# Tuning a minibinder against a fungal dehydrogenase

The starting design is a 94-residue minibinder for a short-chain dehydrogenase/reductase (SDR) from Aspergillus subgen. Circumdati. Its single strand pairs with the target's last strand, while its three helices cover a largely hydrophobic helical surface.

Target: MSFPYKHFLLIGATSGIGKAMADRLIESGAKVTAVGRRQDRLDEFVRQHGEDKASAMNFDISKTEQAPQFARDVFAKYPDIDCVQRQHNLTSQETFKLDEFLNEVHVDFTSLVALAHAFLPYLKAKTEPVGFIL

Starting design: NLFVHVNRDGRDPFKLNLEKLVKLAEEDPKKRDYILKELKKIMGELDEAMEDIDEDLEEEDDPGERRVLRAIRNVIRENRDTLADAYNEIERQN

Predicted structure:
Amino acid sequence: MSFPYKHFLLIGATSGIGKAMADRLIESGAKVTAVGRRQDRLDEFVRQHGEDKASAMNFDISKTEQAPQFARDVFAKYPDIDCVQRQHNLTSQETFKLDEFLNEVHVDFTSLVALAHAFLPYLKAKTEPVGFIL
Amino acid sequence: NLFVHVNRDGRDPFKLNLEKLVKLAEEDPKKRDYILKELKKIMGELDEAMEDIDEDLEEEDDPGERRVLRAIRNVIRENRDTLADAYNEIERQN
Repeated sequence: MSFPYKHFLLIGATSGIGKAMADRLIESGAKVTAVGRRQDRLDEFVRQHGEDKASAMNFDISKTEQAPQFARDVFAKYPDIDCVQRQHNLTSQETFKLDEFLNEVHVDFTSLVALAHAFLPYLKAKTEPVGFIL
Repeated sequence: NLFVHVNRDGRDPFKLNLEKLVKLAEEDPKKRDYILKELKKIMGELDEAMEDIDEDLEEEDDPGERRVLRAIRNVIRENRDTLADAYNEIERQN
């Protein structure tokens, strides 16, 4: 699947499906700013793809009260982001772990409204086509 | 200018992990009770999120924001229903 966007903010890109999606977007010619909790994974992502294609920001989406500040920081640093994508990582684990799965389900669905409220004002301010991928 | 897209790549893996959770509940009565409790809690929080979205929609006039809010509500409802199916399947084990 190919989207017309030039610079993705990919929330949930630390490993598994999120990492694979970030790699695919870059291979398709887009820039990706990866968002996750694991700084070591974020650093590896940037090293793998190079700073001309990849960047990273550390954020825990369960901290919904911090989402407005995070969105401000994101767009201050990367004003050319034209798509915000929430990548669900409900299958990022090789071995099933009950408490991790339940927590991911909880966080992945309850954070969506907070992320939309935080990021939509910045996307709406742009004159070019912009996207929000759930 | 604002387009909303729904990515369904995680649906099959999500359902597969729920099947593993149902199987774990069959194997262990203490985990069964814990799983039912946690599922109910999550479903309740998703119900609250949908209610909050409905309140937001009553006040929101911007078509783009309304499209995003409705898309989020639909995703939440679909996943809430999928969790309810797993919950009901576990209850039927007795």

All structures and binding changes here are computational predictions, not observations. Mutations are always in the binder, and each design builds on the running best, initially the starting design.

## Design 1

Problem: How does His5→Gln + Leu21→Ile look for binding? His5 touches target Phe3 and Ile133 and hydrogen-bonds to target Tyr5; Leu21, in helix 1, meets target Leu98 and Phe101.

Solution: Poor; predicted binding deteriorates. Ile21 retains both partners, but Gln5 loses target Phe3 and Tyr5, which may loosen the strand.

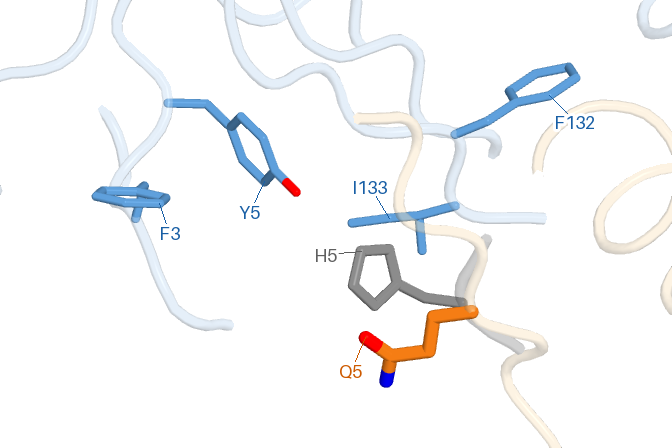
His5→Gln, with the old side chain gray, the new orange, and target Phe3, Tyr5 and Ile133 blue. These views use one predicted model apiece and draw its polar contacts as dashes; some don't hold up in repeat predictions, and the text doesn't count them.

## Design 2

Problem: Where does Leu21→Phe + Leu24→Tyr stand relative to the running best? Both helix 1 leucines rest against target Leu98.

Solution: Behind it, as modelled. Phe21 keeps its partners, while Tyr24 finds no stable contact. Aromatic rings may fit this patch less neatly than leucines.

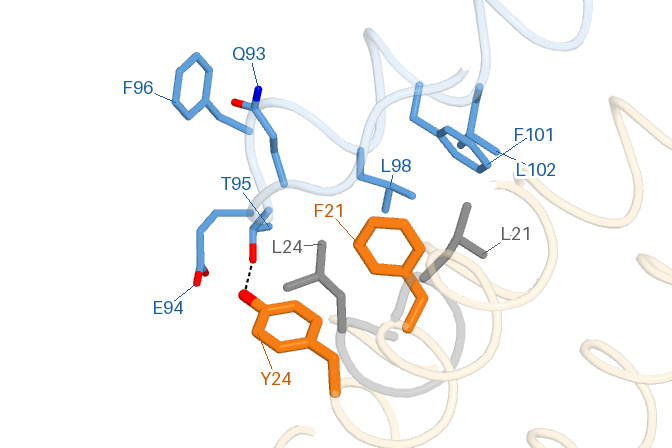
Leu21→Phe + Leu24→Tyr beside target Phe96, Leu98 and Phe101.

## Design 3

Problem: Does Asn17→Leu + Ile42→Val improve binding? Asn17 hydrogen-bonds to the target's Leu90 backbone and touches its Phe96 and Phe101; Ile42, in helix 2, meets target Val105.

Solution: No, it is predicted to bind worse. Leu17 keeps the aromatic contacts but cannot make the hydrogen bond, and Val42 meets Val105 with less bulk. Either could matter.

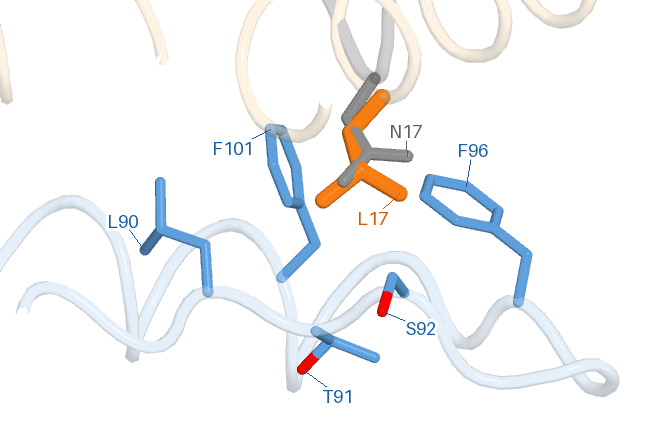
Asn17→Leu with target Leu90, Phe96 and Phe101.

## Design 4

Problem: Is Phe3→Lys + Val6→Ile + Asn79→Ile a weaker or stronger partner? On the strand, Phe3 contacts target Pro129 and Val6 grazes target Leu134; Asn79, in helix 3, meets target Phe109.

Solution: Apparently neither, by prediction, so the starting design stays. Ile6 settles against Leu134, perhaps offsetting lost packing at Pro129 and Phe109. Lys3 preserves the backbone pairing.

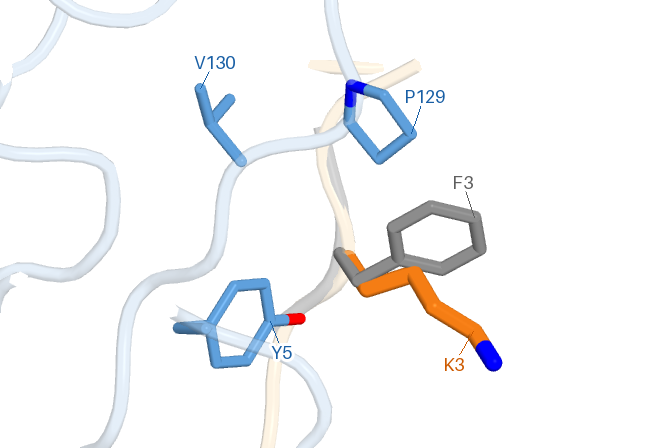
Phe3→Lys near target Tyr5, Pro129 and Val130.

## Design 5

Problem: How does Val6→Leu + Glu65→Asp look? Val6 skims target Leu134, and Glu65, in helix 3, forms a salt bridge with target Lys124.

Solution: Poor; computed binding declines. Leu6 adds no firm contact, and Asp65 loses the salt bridge, plausibly because it is one carbon shorter.

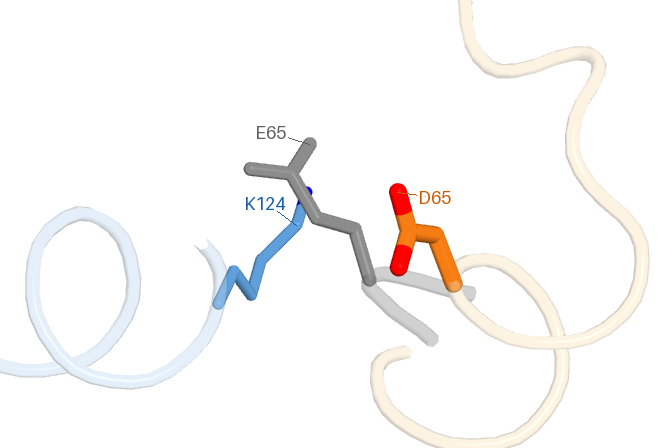
Glu65→Asp beside target Lys124, with the old binder overlaid on the new pose.

## Design 6

Problem: Where does His5→Met + Pro13→Thr + Asn17→Trp stand? His5 hydrogen-bonds to target Tyr5; in helix 1, Pro13 touches target Thr91, and Asn17 target Leu90, Phe96 and Phe101.

Solution: Behind the running best in predicted binding. Thr13 and Trp17 keep those partners, but Met5 drops the bond to Tyr5, one possible cause among three changes.

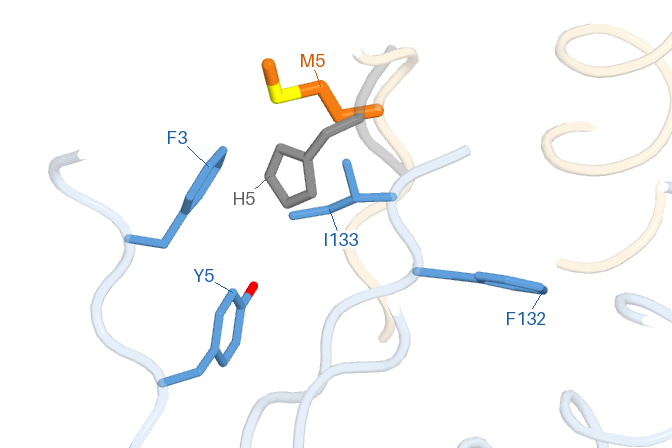
His5→Met with target Phe3, Tyr5 and Ile133.

## Design 7

Problem: Does Leu2→Arg + Ile76→Phe help? Leu2, on the strand, lies against target Leu120, Val130 and Gly131; Ile76, in helix 3, brushes target Phe109.

Solution: No, predicted binding is far worse, and the binder shifts. Arg2 trades hydrophobic packing for hydrogen bonds, while Phe76 meets target Leu112, Val113 and Ala116. Either the charge or the added bulk could explain the displacement.

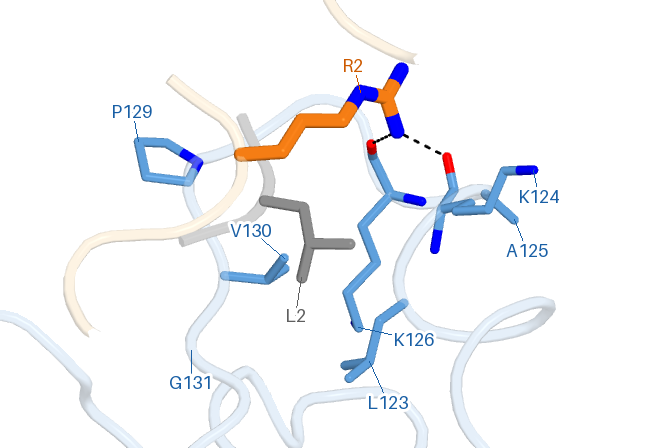
Leu2→Arg among target Leu123, Lys126 and Val130.

## Design 8

Problem: Is Leu46→Phe + Ile72→Val a weaker or stronger partner? Leu46, in helix 2, touches target Phe109; Ile72, in helix 3, meets target Leu112, Val113 and Leu134.

Solution: Stronger, the prediction suggests, and both mutations carry forward. Val72 releases Val113, while Phe46 stays on Phe109, joined by binder Ala49 and Ile76. A larger ring combined with a smaller side chain may let the helices settle better, though neither mutation is tested alone.

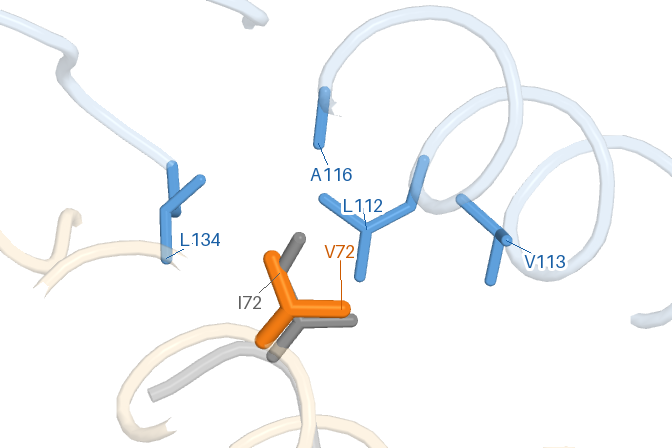
Ile72→Val with target Leu112, Val113 and Leu134.

## Design 9

Problem: How does Phe3→Arg + Asn7→Gly + Phe46→Ile look? Phe3 pairs with target Val130 and Phe132; Asn7, just past the strand, hydrogen-bonds to target Gln87 and Leu134; Phe46 meets target Phe109.

Solution: Poor; modelled binding falls. Ile46 still reaches Phe109, but Arg3 loses Val130 and Gly7 loses both bonds, suggesting that the strand frays at each end.

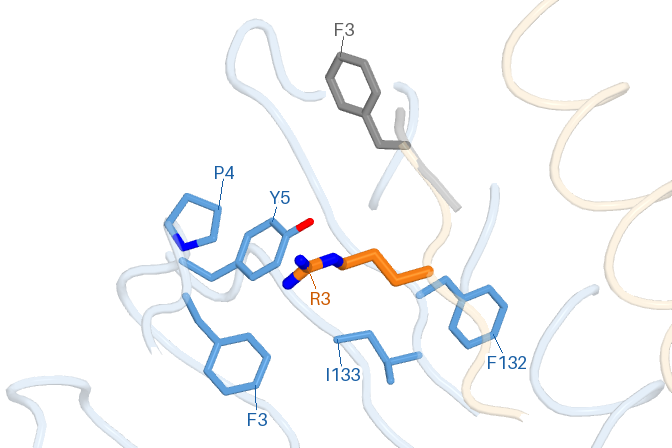
Phe3→Arg near target Phe3, Tyr5 and Phe132, with the old binder overlaid on the new pose.

## Design 10

Problem: Where does Asn7→Asp + Leu39→Phe stand? Asn7 bonds to target Gln87 and Leu134; Leu39, in helix 2, hardly reaches target Leu102.

Solution: Far behind the running best, as computed. Asp7 keeps its backbone bond but loses Gln87, while Phe39 gains contact with Leu102. The lost bond, new charge or added bulk may be responsible.

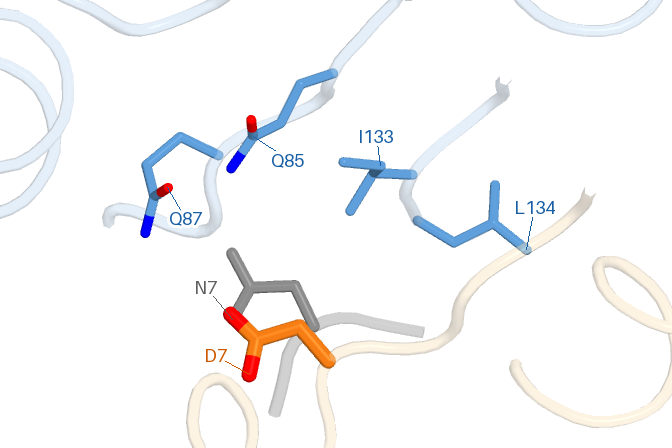
Asn7→Asp beside target Gln85, Gln87 and Leu134.

## Design 11

Problem: Does His5→Tyr + Glu38→Lys + Ile53→Leu improve binding? His5 engages target Phe3, Tyr5 and Ile133; in helix 2, Glu38 touches target Leu102, and Ile53 now lacks a stable partner.

Solution: Yes, predicted binding goes up, and all three mutations join the running best. Binder Tyr5 keeps the hydrogen bond to target Tyr5 and also packs against it. Lys38 stays on Leu102, and Leu53 grazes target His117. The larger hydrogen-bonding ring plausibly helps, but its share cannot be separated.

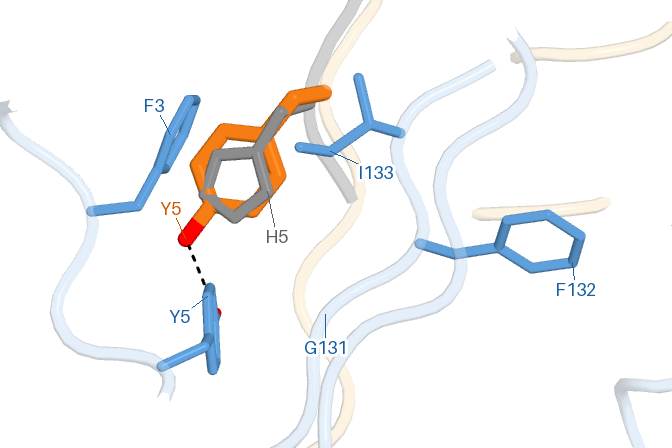
His5→Tyr with target Phe3, Tyr5 and Ile133.

## Design 12

Problem: Is Leu18→Thr + Asp62→Asn a weaker or stronger partner? Leu18, in helix 1, rests on target Phe101; Asp62, in a loop, lies against target Lys124.

Solution: Much weaker, by prediction. Both contacts fade, probably because threonine offers the ring less hydrophobic surface and asparagine offers the lysine no opposite charge.

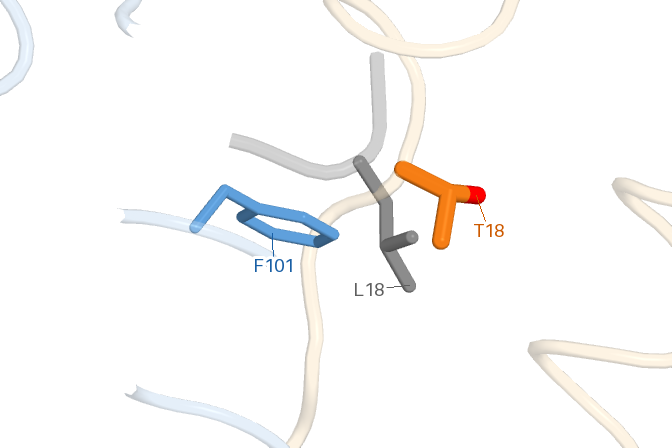
Leu18→Thr beside target Phe101.

## Design 13

Problem: How does Phe3→His + Leu21→Ala look? Phe3 makes backbone bonds with target Val130 and Phe132; Leu21 contacts target Leu98 and Phe101.

Solution: Poor; binding is expected to weaken. His3 preserves the pairing, so the likelier cause is Ala21, which loses Phe101 and scarcely reaches Leu98.

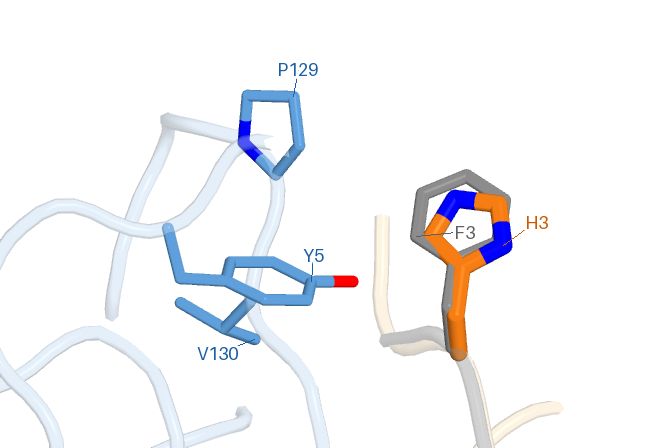
Phe3→His near target Tyr5, Pro129 and Val130.

## Design 14

Problem: Where does Gly10→Leu + Asp56→Tyr stand? Gly10, in helix 1, skims target His88 and Leu90; Asp56, in helix 2, brushes target His117.

Solution: Far behind the running best, as modelled. Leu10 and Tyr56 each pack against their neighboring histidine, but binder Asn7 loses target Gln87, and binder Glu45 and Ala49 leave target Phe109. The extra bulk may disturb more valuable contacts.

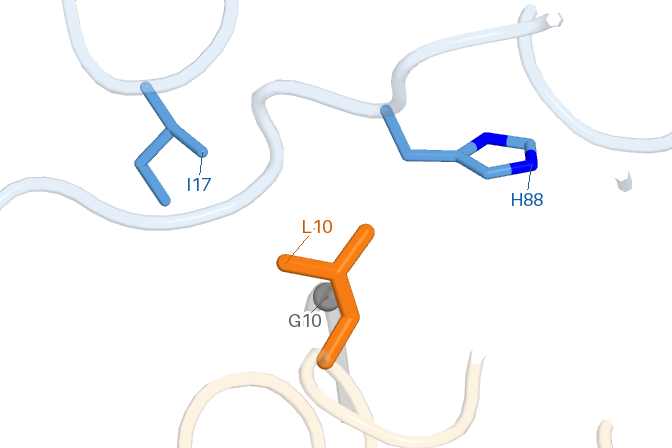
Gly10→Leu with target Ile17 and His88.

## Design 15

Problem: Does Arg8→Asn + Ile42→Met help? Arg8, in a loop, has no lasting target contact; Ile42 now only grazes target Leu102 and Val105.

Solution: No, computed binding is worse. Met42 packs against Val105 and Asn8 remains unengaged, so these contacts do not explain the decline.

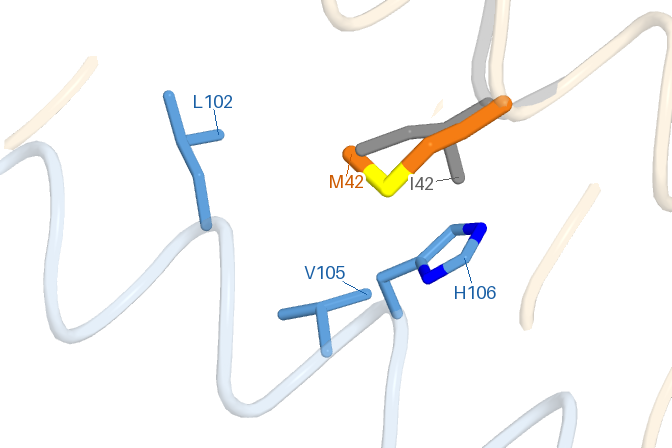
Ile42→Met near target Leu102, Val105 and His106.

## Design 16

Problem: Is Lys20→Ala + Tyr34→Ile + Leu39→Ile a weaker or stronger partner? Lys20 touches target Phe96; Tyr34, in helix 2, covers target Leu98 and hydrogen-bonds to target Asp99; Leu39 skims target Leu102.

Solution: Weaker, the prediction suggests. Ala20 keeps Phe96, but neither isoleucine holds a contact. Losing tyrosine's ring and hydroxyl is a likely cost.

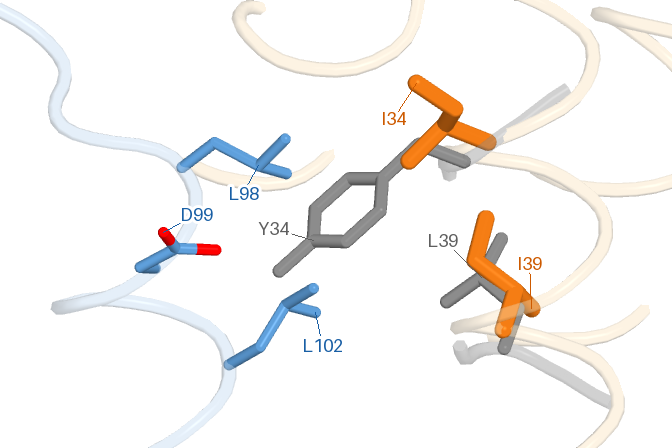
Tyr34→Ile + Leu39→Ile with target Leu98, Asp99 and Leu102.

## What this target wants

The overall best is design 11, carrying His5→Tyr + Glu38→Lys + Leu46→Phe + Ile53→Leu + Ile72→Val. Its interface is confidently modelled, and it is predicted to bind far better than the start.

Final design: NLFVYVNRDGRDPFKLNLEKLVKLAEEDPKKRDYILKKLKKIMGEFDEAMEDLDEDLEEEDDPGERRVLRAVRNVIRENRDTLADAYNEIERQN

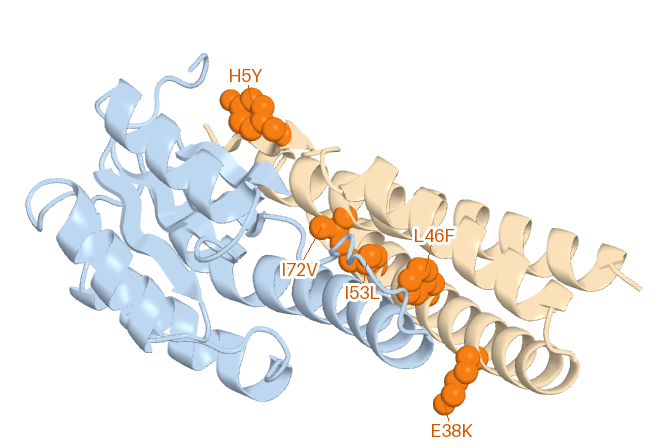
The final complex, with the target pale blue, the binder pale orange and the mutated side chains as orange spheres.

The predictions favor a binder strand paired with target Val130, Phe132 and Leu134. It carries hydrophobic Leu2, a hydrogen-bonding ring at position 5, and Asn7 just beyond it to reach target Gln87.

On the binder's helices, they favor Phe14 and leucines 18, 21 and 24 around target Leu98 and Phe101, with Tyr34 bonding to target Asp99. Aromatic Phe46 on target Phe109 does well together with compact Val72, while acidic residues at 60, 62 and 65 face target Lys124.

Because mutations come in groups, these preferences remain inferences. The predictions argue against shrinking helix 1's leucines, adding charge at binder positions 2 or 7, shortening or neutralizing the acids near target Lys124, and adding bulk at binder positions 10, 56 or 76.